# A nanobody against an Enterobacterales response regulator

The target, a response regulator or one domain of it: MNILLIEDETTKARKIINCLMESSEDNVIHTAKSVTSGIDAIHSDSFDLILLDMSLPTFDISKDEYGGKPQGFGGKEILREMLNYEMVTPVIVITAYEAFSENGDAGKVKEQTFNEIKEELELDYPTFYRGIVKYETIFNEWQNQLKTLIKLAE

The starting nanobody: QVQLVESGGGVVQTGDSLMLSCTVSGHTSGLYAAGWFRQTPRKQREFVAAILLTLGKTIYGNSVKGRFTVSRDNAKNMVYLRMNSLKPEDTAVYFCAVSNIVSLKDLGESRFLYWGQGTQVTVSS

Predicted starting complex, target first:
Amino acid sequence: MNILLIEDETTKARKIINCLMESSEDNVIHTAKSVTSGIDAIHSDSFDLILLDMSLPTFDISKDEYGGKPQGFGGKEILREMLNYEMVTPVIVITAYEAFSENGDAGKVKEQTFNEIKEELELDYPTFYRGIVKYETIFNEWQNQLKTLIKLAE
Amino acid sequence: QVQLVESGGGVVQTGDSLMLSCTVSGHTSGLYAAGWFRQTPRKQREFVAAILLTLGKTIYGNSVKGRFTVSRDNAKNMVYLRMNSLKPEDTAVYFCAVSNIVSLKDLGESRFLYWGQGTQVTVSS
């Protein structure tokens, strides 16, 4: 499969890549680290599957030096872009996110739990959303969940 | 910014061995594959070998399989090409390259983002 992985955290990306390559050596995995480079990749190439992290910085290199301040849900910009362009490429979301969006500031960014994100994706993006996996560093069950979703998406 | 510097090229005899090294420096996060290509003056760049930096899995071009070995040292950001049983046909400029694309097939030069300047290998009869 030709797979696009949109993920800015290197350790998580490497574990996902290893999981995919152990599943099939025929996989071709393209990577992007930001909303902007992810959108560029989606418009420039054809993929069978998109693996998307929701917590993404807007820009790659020069903005990563500021810690790549994720917009909380930068991945939603990619989903909205796909919806606007009527794209149908299957998307599986892989996130460690537990909805902590406001720290020491007076409210603003709406906080969403994992289950609230899941429900929103199912409602808003049914034409290409194919599931969500909660990434965990301690347990490897997310790998089996990911493999199952990939089979169901093809 | 990623910079690649090859070393270890030179003039050798048919049947000799040679080791090429590639030092990768700069912002190397998000690079998951490394490879070696070679070029003679009248031909396109030819794929020689590649390695997945995360898994250490390798792939070789048909003309070098069984004779060449690609390896890496992730702690030192180094990629190596050990070339055994060298032939005059192996005479070329050898380039290392790195990529954010992971594949064990279809590793054409367009899939690589950053390239070294090359090192000359000359194999005498």

The site spans a target helix carrying R14, I17, N18 and M21, an acidic loop with E25 and D26, and a strand from V28 to T31, followed by K33. The binder's CDR1 and CDR2 loops meet the helix, while CDR3 pairs with the strand and reaches the acidic loop. Numbering is sequential along each chain and follows no antibody scheme. All structures and effects on binding are computed, not measured, and may be mistaken.

## CDR2 and CDR3 at the helix end

The first candidate changes L to F at position 55 and K to G at position 105. The leucine rests on target N18 and M21, the lysine on target D26. The result is a large predicted loss, with no reliable binding pose. Either the bulkier ring or the missing lysine side chain could be responsible.

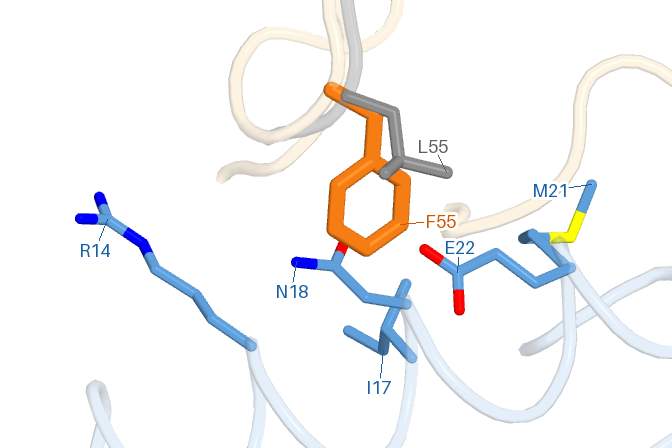
L to F at position 55, overlaid on the earlier pose near target N18, M21 and E22, with the old side chain gray, the new one orange and target residues blue. Here and below, any dashes link polar atoms that lie close in one sampled model; the discussion ignores those that don't recur across predictions.

The starting design, still the current lead, next receives L to S at position 55, R to V at 111 and Y to F at 114. Besides L55's helix contacts, this involves R111's hydrogen bond to target H30; Y114 has no steady partner. Predicted affinity falls sharply, and the pose is uncertain. Serine offers little packing surface and valine's side chain cannot hydrogen-bond, but their effects cannot be separated.

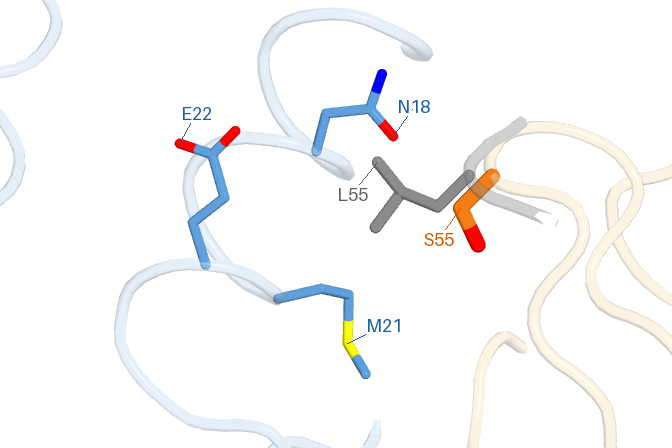
L to S at position 55, with target N18, M21 and E22.

L to E at position 104 replaces a leucine lying against target M21 and E25. The modelled interface deteriorates. Glutamate touches both residues but brings a like charge close to E25. Binder K105 takes over K57's salt bridge to E25, while binder L52 and R111 lose target M21 and H30, respectively. A charge probably suits this partly nonpolar spot poorly.

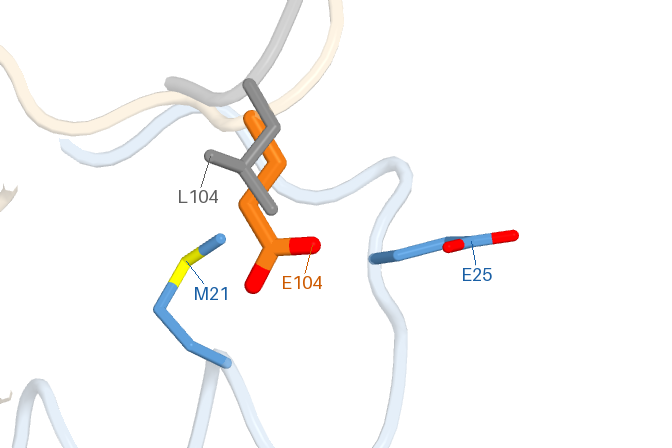
L to E at position 104, with target M21 and E25.

## CDR1 and CDR2 on the helix face

Binder Y32 packs against target R14, I17 and T31. Changing Y to K at position 32 brings a large predicted loss and leaves no dependable pose. Lysine likely cannot replace the ring's broad surface, and it would put positive charge near R14.

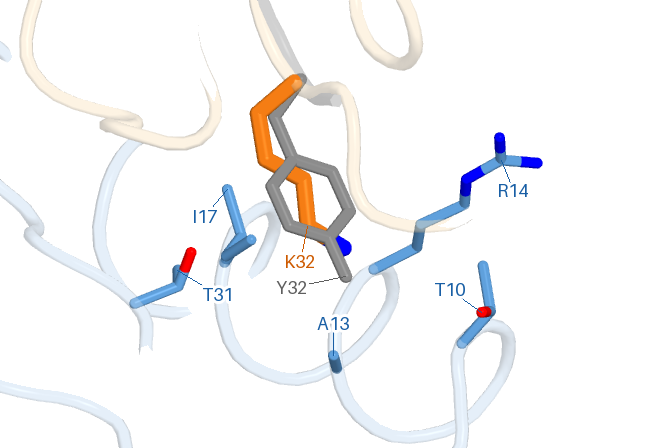
Y to K at position 32, overlaid on the earlier pose near target R14, I17 and T31.

T to S at position 54 removes a methyl group from a residue that touches target R14 and hydrogen-bonds to N18. Predicted affinity increases, and this candidate becomes the current lead. Serine keeps the N18 bond. Binder Y32 now reaches target A13, and L55 shifts from target M21 to E22, suggesting that the unbranched side chain lets the loops settle differently.

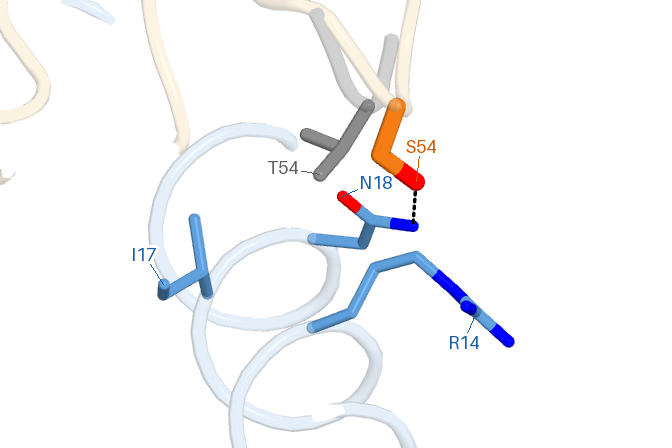
T to S at position 54, with target R14, I17 and N18.

The next candidate combines G to D at position 26, Y to W at 32 and N to W at 100. G26 grazes target K63, Y32 covers target A13, I17 and T31, and N100 hydrogen-bonds with T31, partly backbone to backbone. The modelled interface deteriorates severely, and the binder cannot be placed with confidence. The tryptophans may crowd T31, though no mutation can be singled out.

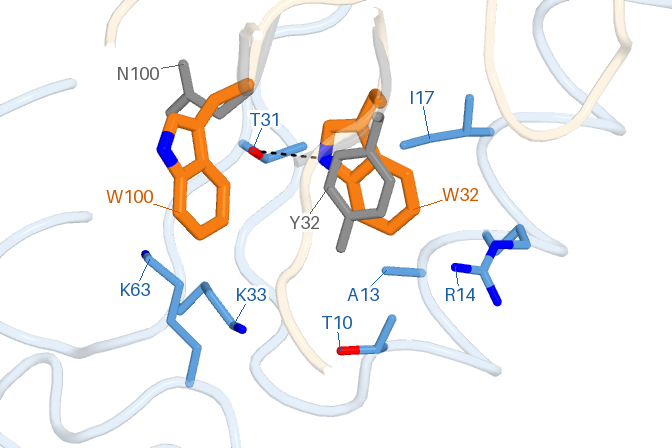
Y to W at position 32 and N to W at 100, with target A13, I17 and T31.

## CDR3 along the strand and acidic loop

S to T at position 99, I to L at 101 and G to P at 108 come together. Of the old residues, only I101 has a steady partner, target H30. There is a predicted gain, and all three mutations enter the current lead. L101 still packs on H30, and the other two remain without steady contacts. Binder N100 loses its backbone pairing with target T31, and K105 a contact with target V28. The contacts do not explain the gain; proline may stiffen the loop.

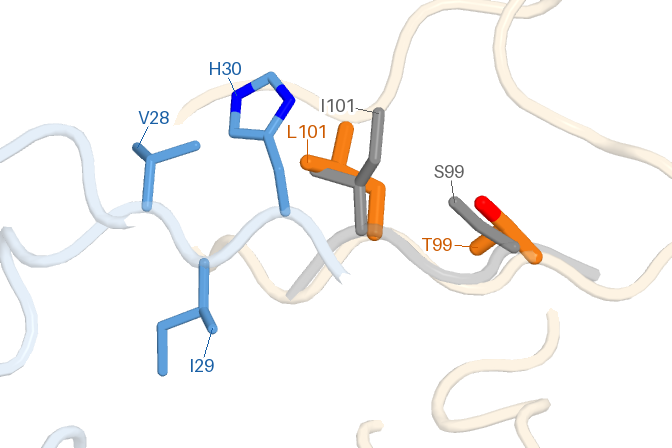
I to L at position 101 and S to T at 99, with target V28, I29 and H30.

Binder K105 lies against target D26 and hydrogen-bonds to its backbone. With K to A at position 105, predicted affinity drops steeply and no convincing pose emerges. This lone mutation suggests that lysine's reach and positive charge help hold CDR3 against the acidic loop.

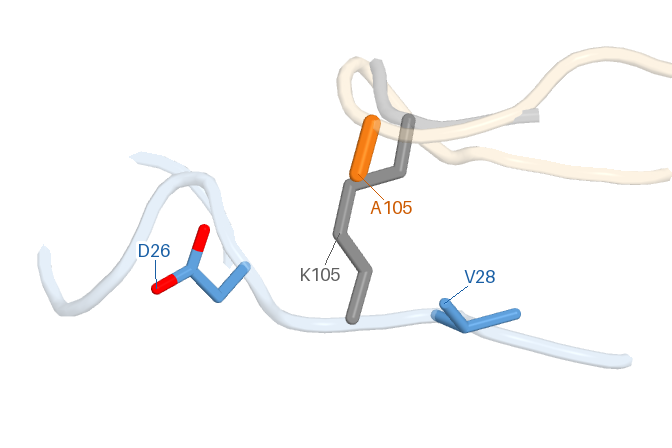
K to A at position 105, with target D26 and V28.

L to V at position 104 shortens the side chain that spans target M21 and E25. The outcome is a predicted loss. Valine touches only E25, binder L52 also loses M21, and K105 loses its hydrogen bond to target D26. Taken with the glutamate result, this suggests the position needs both nonpolar character and leucine's length.

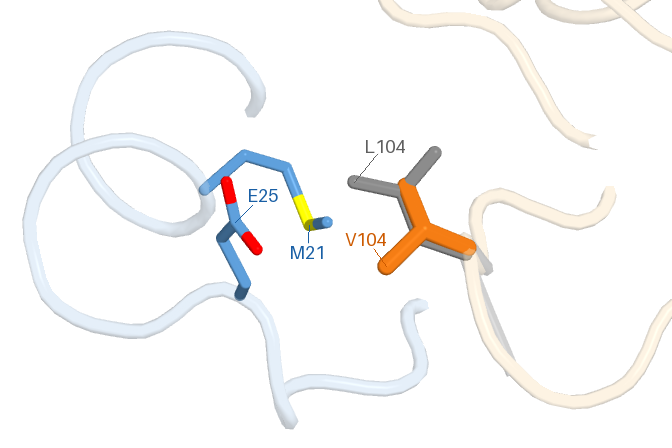
L to V at position 104, with target M21 and E25.

## The three loops around the helix

S to R at position 54 accompanies N to D at 100. In the current lead, S54 touches target R14 and hydrogen-bonds to N18, while N100 hydrogen-bonds with target T31. A large predicted loss follows, without a trustworthy pose. Arginine might repel R14, and aspartate lacks asparagine's side-chain hydrogen-bond donor; either could matter.

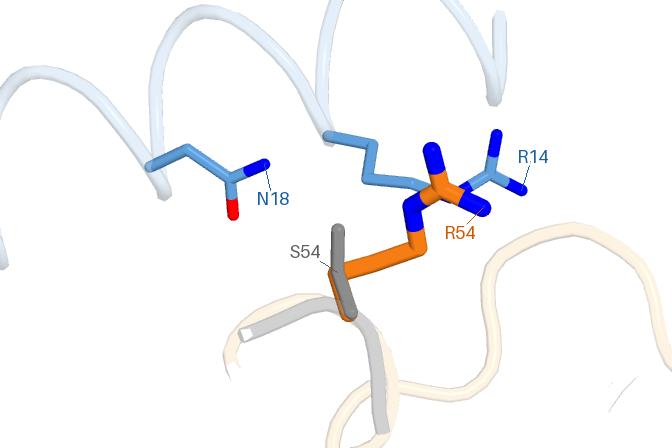
S to R at position 54, overlaid on the earlier pose near target R14 and N18.

Another candidate pairs S to G at position 29 with L to R at 104. S29 shares a backbone hydrogen bond with target K33, and L104 bridges target M21 and E25. Predicted affinity decreases greatly, and the pose is unresolved. Arginine could in principle pair with E25, but poorer packing on M21 or a looser CDR1 may outweigh that.

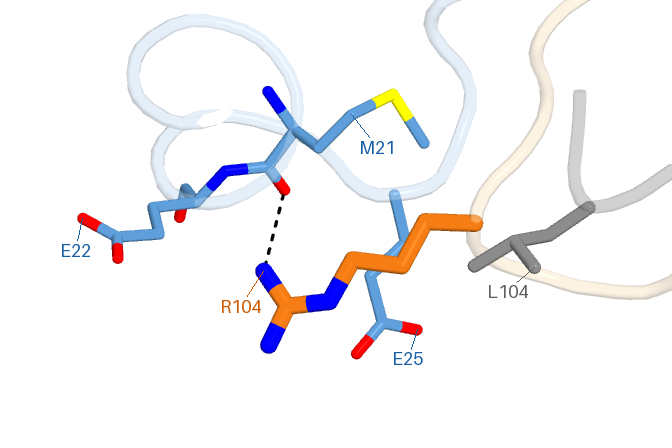
L to R at position 104, with target M21, E22 and E25.

Y to D at position 32 and L to G at 55 replace residues covering target A13, I17 and T31, and target N18, M21 and E22, respectively. The modelled interface deteriorates badly, leaving no credible pose. Together the mutations probably strip too much nonpolar surface from the helix contact.

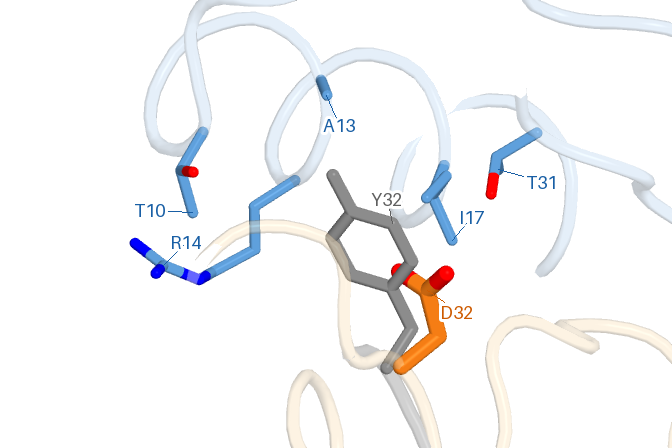
Y to D at position 32, overlaid on the earlier pose near target A13, R14, I17 and T31.

L to V at position 31 and A to M at 33 alter the neighbours of binder Y32, neither of which steadily touches the target. The modelled interface improves, and both mutations join the current lead. The new residues also lack steady contacts, but binder S29 gains a hydrogen bond to target T10 and K57 packs on target E25. The pair may act indirectly by reshaping the loops.

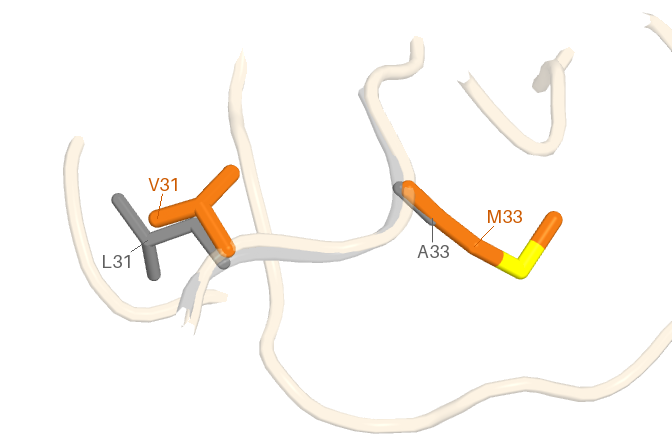
L to V at position 31 and A to M at 33, with no target residue near enough to draw.

The next candidate carries L to S at position 55, V to I at 102 and R to L at 111. L55 rests on target N18 and E22, and R111 bonds to target H30. V102 packs among target I17, M21 and I29, pairing with the I29 backbone. The predicted loss is large. I102 keeps valine's contacts, but S55 only brushes N18 and L111 has no steady partner. Binder L52 gains target I17, while the new S29 and K57 contacts disappear. Positions 55 and 111 are the likelier causes.

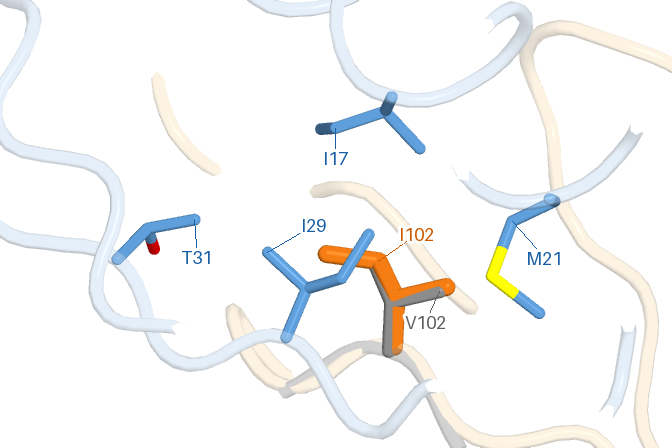
V to I at position 102, with target I17, M21, I29 and T31.

## The rim and the strand

G to Y at position 30, L to I at 101 and R to P at 111 are made together. G30 skims target T10 and K33, while L101 and R111 both engage target H30. Predicted affinity decreases. Y30 packs on target D8 and K33 and bonds to the D8 backbone, and I101 retains H30. However, P111 has no steady contact, and binder S29's bond to T10 becomes simple packing. The lost hydrogen bonds may outweigh the added surface.

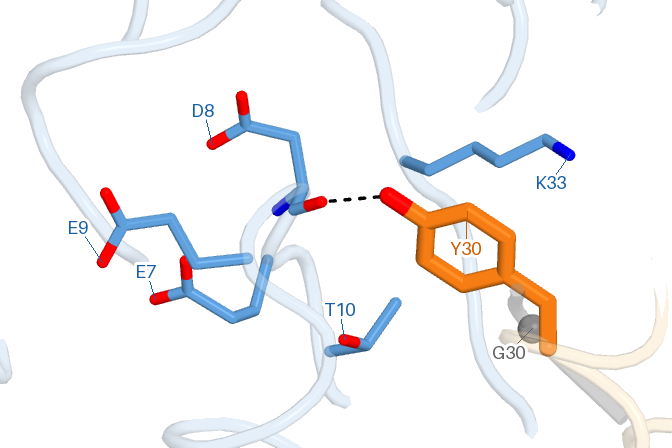
G to Y at position 30, with target D8, T10 and K33.

G to V at position 30 and L to Y at 101 revisit the glycine near target T10 and K33 and the leucine on target H30. Predicted affinity is essentially unchanged, so the current lead stays. V30 hardly meets K33, while Y101 covers target V28 as well as H30. Binder S29 and R111 lose their bonds to T10 and H30, perhaps cancelling the extra packing.

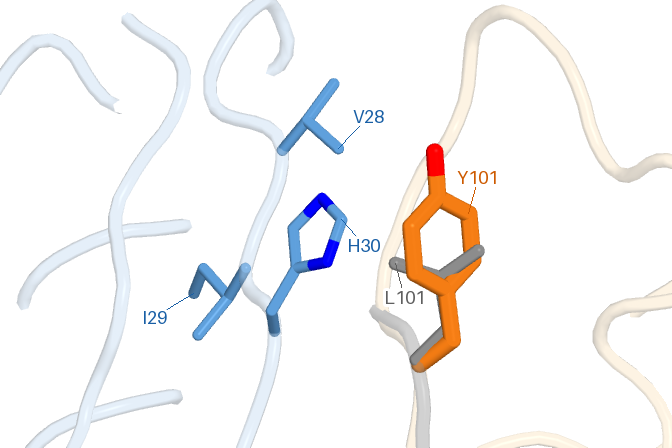
L to Y at position 101, with target V28, I29 and H30.

S to D at position 54 replaces the serine that hydrogen-bonds to target N18. The modelled interface holds about level, and serine is retained. Aspartate keeps the bond, packs on N18 and forms a salt bridge with target R14. The cost of drawing charged groups out of water may offset that attraction.

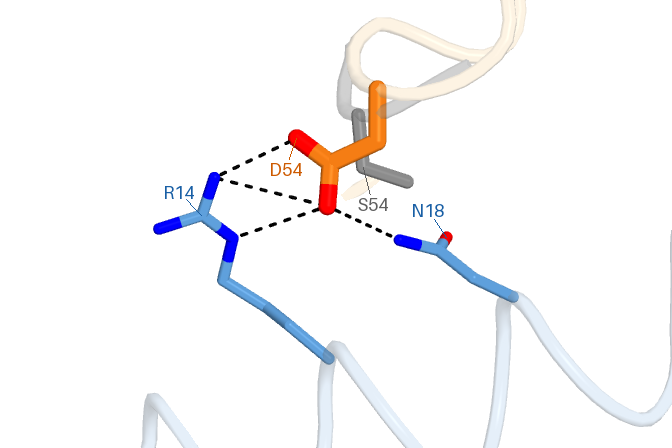
S to D at position 54, with target R14 and N18.

V to I at position 102 and S to T at 103 each add a carbon. V102 sits among target I17, M21 and I29, and S103 against target V28. There is no clear predicted gain or loss, and neither mutation is kept. All their contacts persist, including the backbone pairing with I29, so the extra bulk seems tolerated but unrewarded.

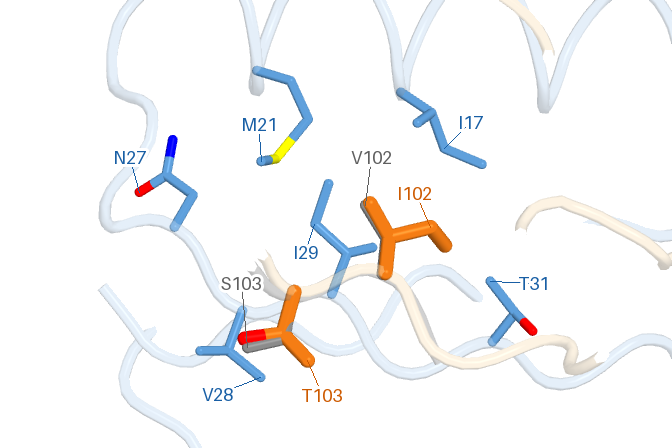
V to I at position 102 and S to T at 103, with target I17, M21, V28 and I29.

## What the target wants

The best design carries L to V at position 31, A to M at 33, T to S at 54, S to T at 99, I to L at 101 and G to P at 108. It has a confidently modelled interface and a large predicted gain over the start.

Its sequence: QVQLVESGGGVVQTGDSLMLSCTVSGHTSGVYMAGWFRQTPRKQREFVAAILLSLGKTIYGNSVKGRFTVSRDNAKNMVYLRMNSLKPEDTAVYFCAVTNLVSLKDLPESRFLYWGQGTQVTVSS

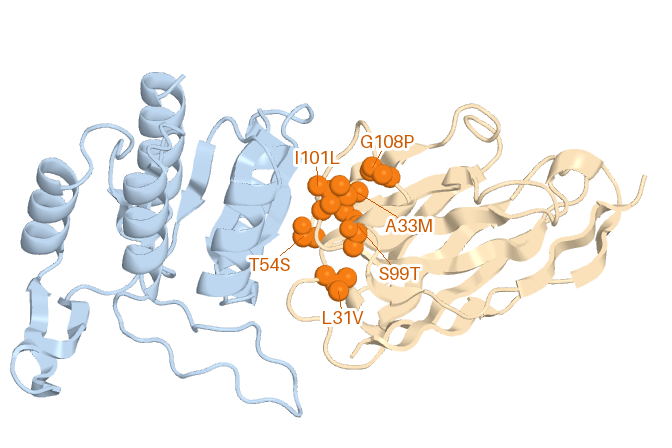
The final complex, with the target pale blue, the binder pale orange and side chains that differ from the start as orange spheres.

The predictions favor nonpolar cover over target I17, M21 and I29: tyrosine at binder position 32, valine or isoleucine at 102, and leucine at 104, supported by L52. Around this patch they favor a small hydrogen-bonding residue at 54 for target N18, either serine or aspartate, and lysine at 105 for the acidic loop, where binder K57 pairs with target E25. Binder L55, N100 and R111 also appear worth keeping, although each is only ever mutated in combination. Position 101 seems to accept several side chains that pack on target H30, and residues away from the contact surface can contribute.

The predictions disfavor charge in place of the binder's Y32 or L104, and shortening of L104 or K105. An added contact, even a salt bridge, does not by itself raise predicted affinity.